# Mutating an antibody Fv against a GntR family regulator

The target is a GntR family transcriptional regulator from Actinomycetes, possibly one domain of it: MIDYRIDRGSGVPAYVQIIEQTERALRMGTLRVGDKLPTAREVVAATAINPNTVLRAYRDLEQAGLVELRRGLGTFVTRSLARPGSEDDSPLRQEVTGWVARARTAGLERADVLALVTAVLDAHDNEQDSGIPGDRDRKKEEDA

The starting binder is an antibody Fv with a heavy and a light chain: VH: EVQLVESGGGLVQPGGSLRLSCAASGFTLSNYQIHWVRQAPGKGLEWVGLIIPRDGDTIYDPKFQDRATISADNSKNTAYLQMNSLRAEDTAVYYCAREKSQRFDYWGQGTLVTVSS VL: DIQMTQSPSSLSASVGDRVTITCRASRDIYDELNWYQQKPGKAPKVLIYYADKLEEGVPSRFSGSGSGTDYTLTISSLQPEDFATYYCLQTLDIPLTFGQGTKVEIK

Predicted structure:
Amino acid sequence: MIDYRIDRGSGVPAYVQIIEQTERALRMGTLRVGDKLPTAREVVAATAINPNTVLRAYRDLEQAGLVELRRGLGTFVTRSLARPGSEDDSPLRQEVTGWVARARTAGLERADVLALVTAVLDAHDNEQDSGIPGDRDRKKEEDA
Amino acid sequence: EVQLVESGGGLVQPGGSLRLSCAASGFTLSNYQIHWVRQAPGKGLEWVGLIIPRDGDTIYDPKFQDRATISADNSKNTAYLQMNSLRAEDTAVYYCAREKSQRFDYWGQGTLVTVSS
Amino acid sequence: DIQMTQSPSSLSASVGDRVTITCRASRDIYDELNWYQQKPGKAPKVLIYYADKLEEGVPSRFSGSGSGTDYTLTISSLQPEDFATYYCLQTLDIPLTFGQGTKVEIK
């Protein structure tokens, strides 16, 4: 069962943190179709947040098609976000695990690791976008 | 018309018990959280706890956890607060309130509980 | 528990005055704050939720502001029907906790 952790110092609303942790678990394959999410009461017992915050997060996940409330039974995962490269025992997961260990030995903290990965992703995405000729080939002179 | 009506207040001896009712009309109780809030005479508001009537989950202020039980009967569209081991400081008007989007949009008019020998 | 401290405890004002009531939380509550009005012998009525959102049917002379630990309810032009006690409520953490109240008296 997923164990939610709320960082009250992050500036991120608690319901967003629940959504993001759920989505991450779905991408990593640790939360699978048919799995039950903790009840609002269970999350409150662990985190002390208002149960409405939990229920708001679950409604947003349901609207996104990732979970389903089953009356009297709880909230269940209905769709996976897992990809072959991101699952627990994938080769890419093993490469990242090794890289993270080396980064931590080099003195990078969590925030440094996240910033570096984001910067590399942004650079890669900008190169891909700038290298796609013709996607925006329509004439724009008519929109004066 | 959305309405909540509390009942079951009255005079109770110290150490006694009381069960309060919160009858809902104009909406389906199981679609909303119901909260209990109390107010001692001349004092401020104090949150007691809540119930999610669809599945019966309850959450309390820890100071009431040992002596309060919140419940609901969805077939009667009614929530309940059972208070045991009552003391003089439990003398208050007890309100039930419906929650909508993290605020209490409808309240009952309250029922007075007096704990006195 | 998150403690909510209101200021002032009471005030007297004339019809037409601008009235300001403050509420301080013992920690950041990320705008998870309501304001309630309670008239003598009546149940409370919500005025403001999420710090600054006006409940439907509430007059526009009421407004909420603030962030972090410091929040304010403002009545831009006090009316005779605004004689009441006002409470803030934090809704971030269990237990939910109210401020001690501010009594507004009309001169």

Residues labelled heavy or light belong to the binder and are numbered sequentially along each chain. All structures and binding effects here are computed, not measured.

The site combines helices and loops. Initially, the heavy chain meets target R41, V44, P51, N52, T53 and R71, while the light chain reaches target R8, G11, R56 and the surface around A48 and N50. Each variant is made from, and compared with, the baseline: the best design so far.

## Light R27S

How would you characterise the impact of light R27S on the bound state?

Prediction: The bound state is essentially unaltered, and the baseline stays.

Light R27, in CDR-L1, rests against target R8, bringing positive charges together. Serine makes no lasting contact. It removes both the repulsion and the packing, and these effects may cancel.

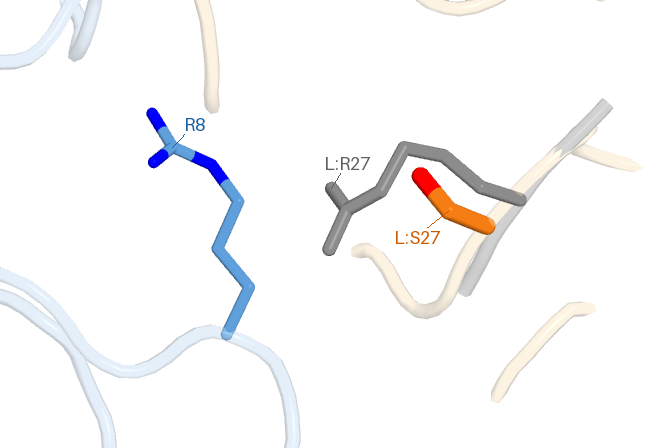
Light R27S beside target R8, with the old side chain gray, the new one orange and target residues blue. These views use one predicted model apiece and draw its polar contacts as dashes; the text counts only contacts that most of the models share.

## Light L96R

What's the verdict on light L96R?

Prediction: Strongly unfavourable, with much weaker binding. The mutation is dropped.

Light L96, in CDR-L3, only grazes target N50, yet the arginine variant cannot be placed reliably on the target. A long, charged side chain may crowd the neighbouring binder residues or be hard to bury here.

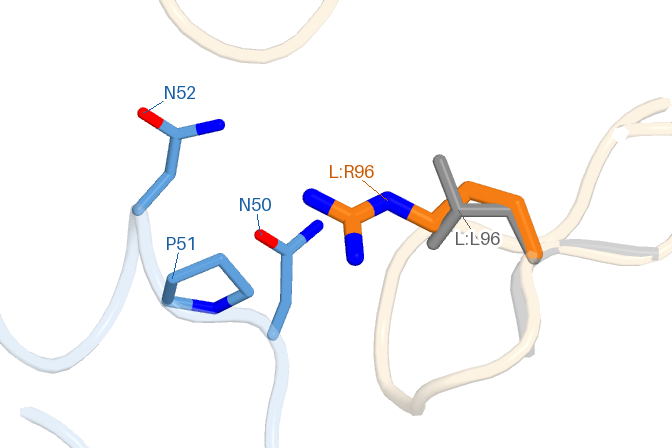
Light L96R laid onto the baseline pose, with target N50, P51 and N52.

## Heavy S30K and Q102R

How's binding affected by heavy S30K together with heavy Q102R?

Prediction: Negatively, so neither is kept.

Heavy S30, in CDR-H1, has no stable contact, whereas heavy Q102, in CDR-H3, lies against target N52 and hydrogen-bonds to T53. The variant's binding geometry is uncertain. Disturbing the glutamine's contacts is a plausible cause, as is adding positive charge near an arginine-rich site, but the mutations are not tested separately.

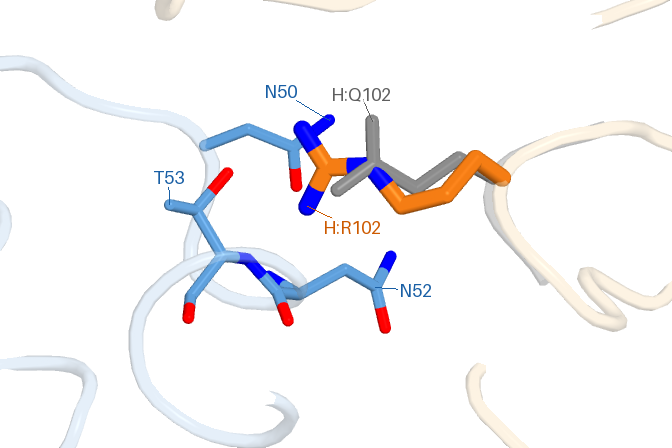
Heavy Q102R laid onto the baseline pose, with target N50, N52 and T53.

## Heavy L50V

Would the heavy L50V variant outcompete the baseline for the target?

Prediction: Plausibly not; they look evenly matched, and leucine stays.

Heavy L50, in CDR-H2, packs against target P51. The shorter valine just brushes that ring, and heavy Q102 loses its hydrogen bond to target T53. Neither loss carries a clear cost, suggesting some tolerance for a smaller aliphatic residue.

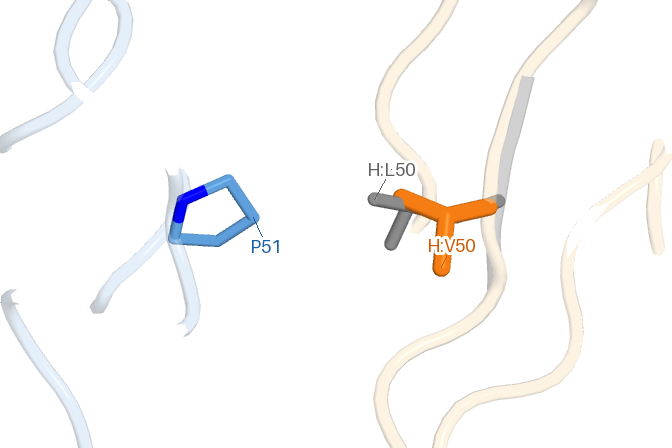
Heavy L50V beside target P51.

## Light R27L

Is a colleague right to think that the light R27L variant binds more poorly than the baseline?

Prediction: No, it binds more strongly and becomes the baseline.

Leucine removes the like-charge pairing with target R8 while keeping a faint contact. Nearby, light Y30 gains a hydrogen bond to the backbone of target G11. Serine also removes the charge, without benefit, so the gain may come from leucine's nonpolar bulk or a better-seated loop.

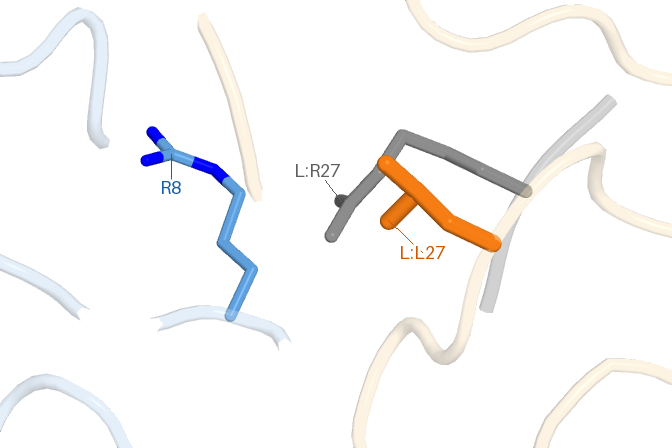
Light R27L beside target R8.

## Heavy L50Y

What does heavy L50Y do to recognition of the target?

Prediction: Recognition suffers badly, and the baseline stands.

With tyrosine replacing the leucine against target P51, no dependable arrangement of the complex emerges. Since valine is tolerated, the likely problem is too little room for an aromatic ring.

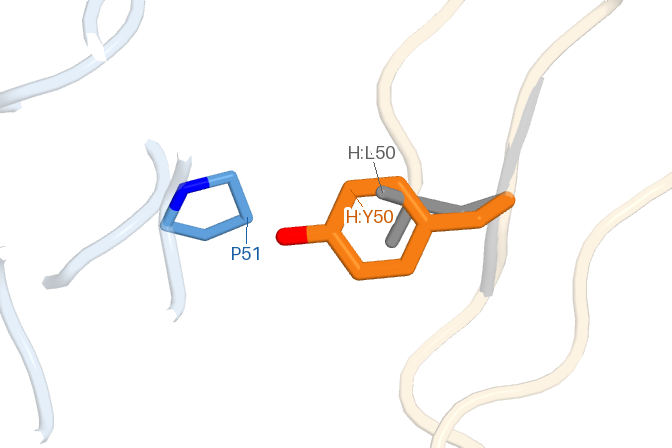
Heavy L50Y laid onto the baseline pose, with target P51.

## Heavy D57W and I59L

How would you characterise the impact of heavy D57W with heavy I59L on the bound state?

Prediction: The bound state is greatly destabilised. Both are discarded.

In CDR-H2, heavy D57 lies against target R41, and heavy I59 against target V44 and P51. Tryptophan replaces a complementary negative charge with a large ring, while leucine reshapes a hydrophobic contact. The resulting pose is unreliable, and either mutation could be responsible.

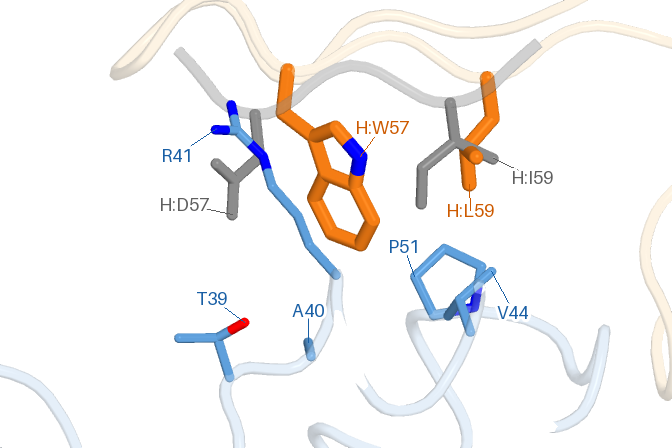
Heavy D57W and I59L, with target T39, A40, R41, V44 and P51.

## Heavy I59L

What's the verdict on heavy I59L alone?

Prediction: Very unfavourable, with far weaker binding. Isoleucine stays.

Leucine has the same volume as isoleucine but branches farther from the backbone, and the variant finds no convincing fit. The surface at target V44 and P51 apparently selects for shape as well as hydrophobicity. This mutation suffices to explain the preceding result, leaving the effect of heavy D57W unknown.

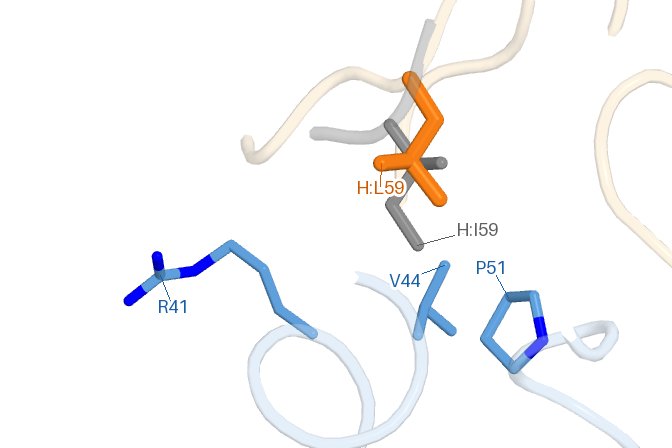
Heavy I59L, with target R41, V44 and P51.

## Light D93Y

How's binding affected by light D93Y?

Prediction: Very negatively, so the aspartate remains.

Light D93, in CDR-L3, forms a salt bridge with target R8. Neutral tyrosine cannot replace that charge pairing, and the binder's placement becomes doubtful. The bridge is probably an anchor, although the added bulk may also hurt.

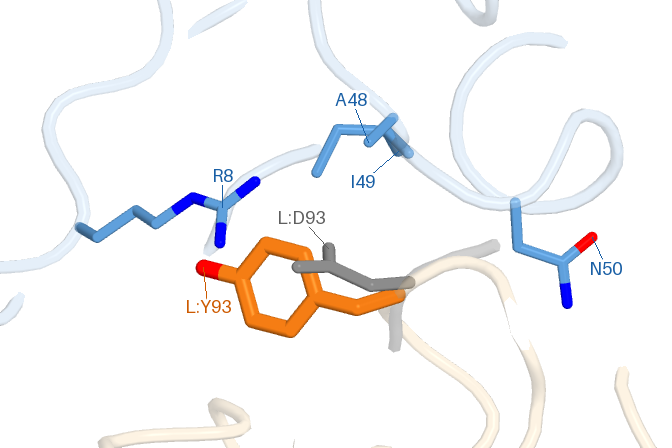
Light D93Y, with target R8, A48, I49 and N50.

## Heavy I59V

Would the heavy I59V variant outcompete the baseline?

Prediction: No, plausibly it would lose, and it is set aside.

Valine keeps isoleucine's branching near the backbone but is a carbon shorter, and again the pose is uncertain. The penalty is milder than with leucine, suggesting that packing on target V44 and P51 depends on both branching and reach.

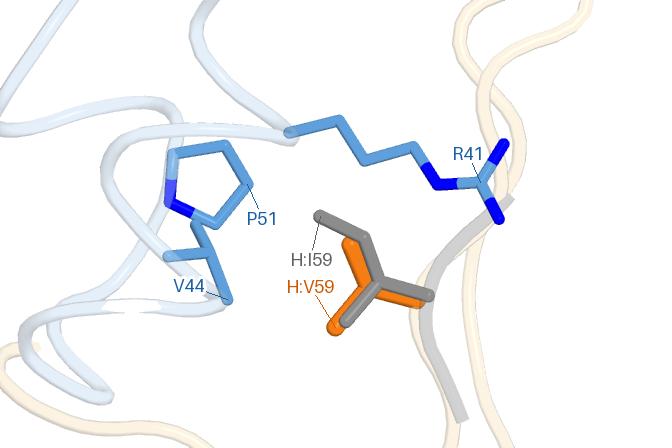
Heavy I59V, with target R41, V44 and P51.

## Heavy R54N

Is a colleague right to think that the heavy R54N variant binds more poorly than the baseline?

Prediction: No, it binds more strongly, and the mutation is carried forward.

Heavy R54, in CDR-H2, presses against the like-charged target R71. Asparagine is neutral and hydrogen-bonds to that arginine instead. Exchanging repulsion for a polar attraction probably accounts for the gain.

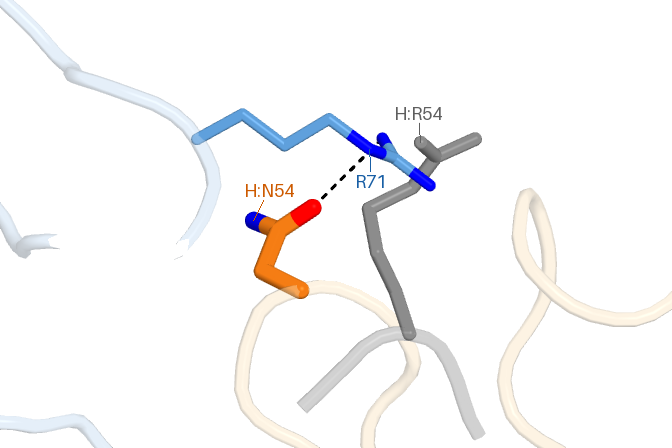
Heavy R54N beside target R71.

## Light Y49K and T91L

What do light Y49K and light T91L together do to recognition of the target?

Prediction: Recognition improves, and both join the baseline.

Light position 49, in the framework, makes no persistent target contact with either side chain. Light position 91, in CDR-L3, keeps its hydrogen bond to target N50 because that bond uses the binder's backbone. Elsewhere, heavy Q102 gains a hydrogen bond to target N52. The benefit may therefore be indirect, and neither mutation can be credited alone.

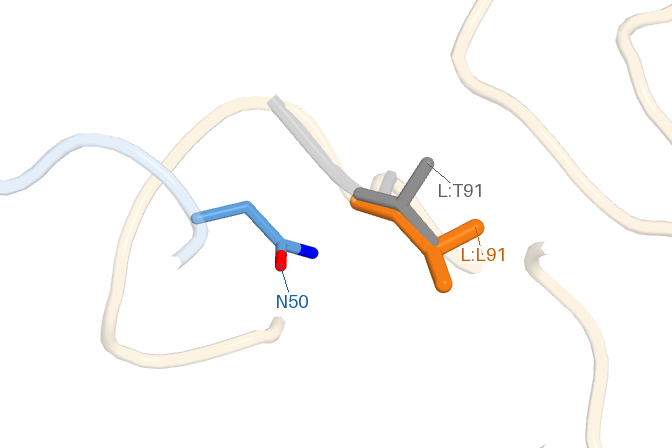
Light T91L beside target N50.

## Light L27R and Y30L

How would you characterise the impact of light L27R with light Y30L on the bound state?

Prediction: The bound state is stabilised, and this variant becomes the baseline.

Light R27 brings back the like charge near target R8. Also in CDR-L1, light Y30 gives up its hydrogen bonds to the backbone of target R8 and G11. The leucine replacing it nestles against target R8, G11, V12 and A14, and its backbone hydrogen-bonds to target K140.

The pose shifts. Heavy Q33, in CDR-H1, trades its earlier hydrogen bond with target N52 for bonds to N50 and the N52 backbone, and packs against N52. Heavy I59 loses contact with target R41, as does light D93 with target A48. Broader packing by light L30 plausibly drives the gain, but the pair does not isolate it.

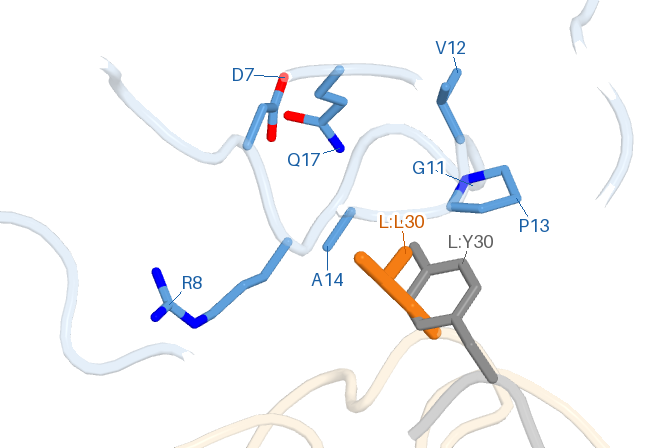
Light Y30L, with target D7, R8, G11, V12, P13, A14 and Q17.

## Light L30F

What's the verdict on light L30F?

Prediction: Strongly unfavourable, with much weaker binding. Leucine is retained.

Phenylalanine keeps only the contact with target G11, losing the wider packing and the bond to K140. The pose shifts again: heavy Q33 reverts to its earlier bond with target N52, and heavy I59 touches target R41 once more. Like tyrosine, this ring seems unable to settle where leucine does, and it also lacks tyrosine's hydrogen-bonding hydroxyl.

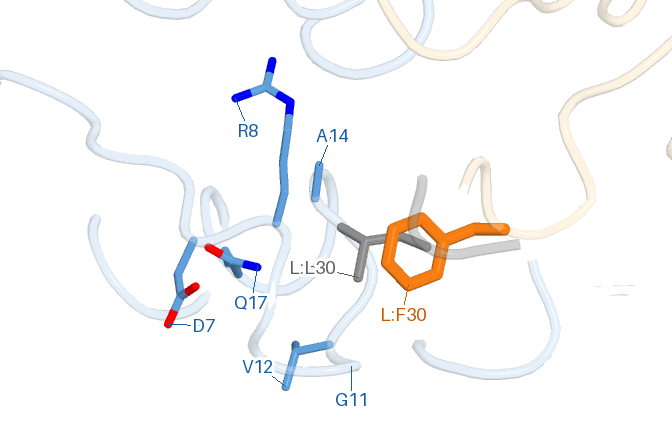
Light L30F, with target D7, R8, G11, V12, A14 and Q17.

## What this target wants from a binder

The best design overall is: VH: EVQLVESGGGLVQPGGSLRLSCAASGFTLSNYQIHWVRQAPGKGLEWVGLIIPNDGDTIYDPKFQDRATISADNSKNTAYLQMNSLRAEDTAVYYCAREKSQRFDYWGQGTLVTVSS VL: DIQMTQSPSSLSASVGDRVTITCRASRDILDELNWYQQKPGKAPKVLIKYADKLEEGVPSRFSGSGSGTDYTLTISSLQPEDFATYYCLQLLDIPLTFGQGTKVEIK

It carries heavy R54N and light Y30L, Y49K and T91L, with light position 27 back at arginine. Its interface is modelled with confidence, and its predicted binding is far better than the starting design's.

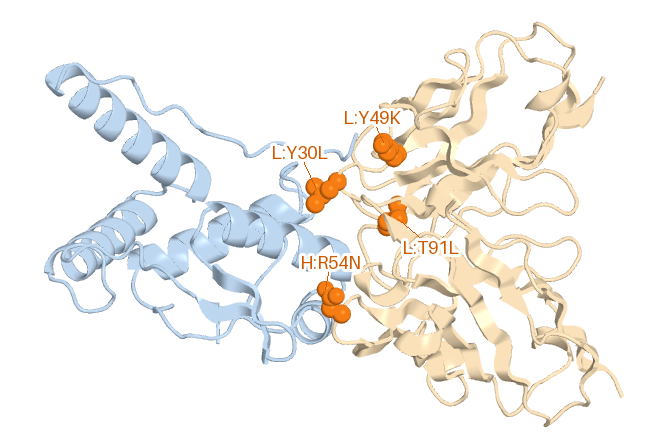
The final complex, with the target pale blue, the binder pale orange and side chains that differ from the start as orange spheres.

The predictions favour closely fitting aliphatic side chains: isoleucine at heavy 59 against target V44 and P51, leucine or valine at heavy 50 beside P51, and leucine at light 30 against R8, G11, V12 and A14. They generally favour acidic or neutral polar partners for the target's arginines, with light D93 at R8 and heavy N54 at R71. Light R27 shows that a like charge can be tolerated.

In the modelled centre, heavy Q33, E99 and Q102 supply hydrogen bonds to the target's N50, N52 and T53 patch, while the backbone of light L91, L92 and I94 holds target N50 and A48. Light Y49K and T91L are supported only as a pair.

The predictions disfavour aromatic rings at heavy 50, light 30 and light 93, arginine at light 96, the heavy S30K and Q102R combination, and even conservative replacements of heavy I59.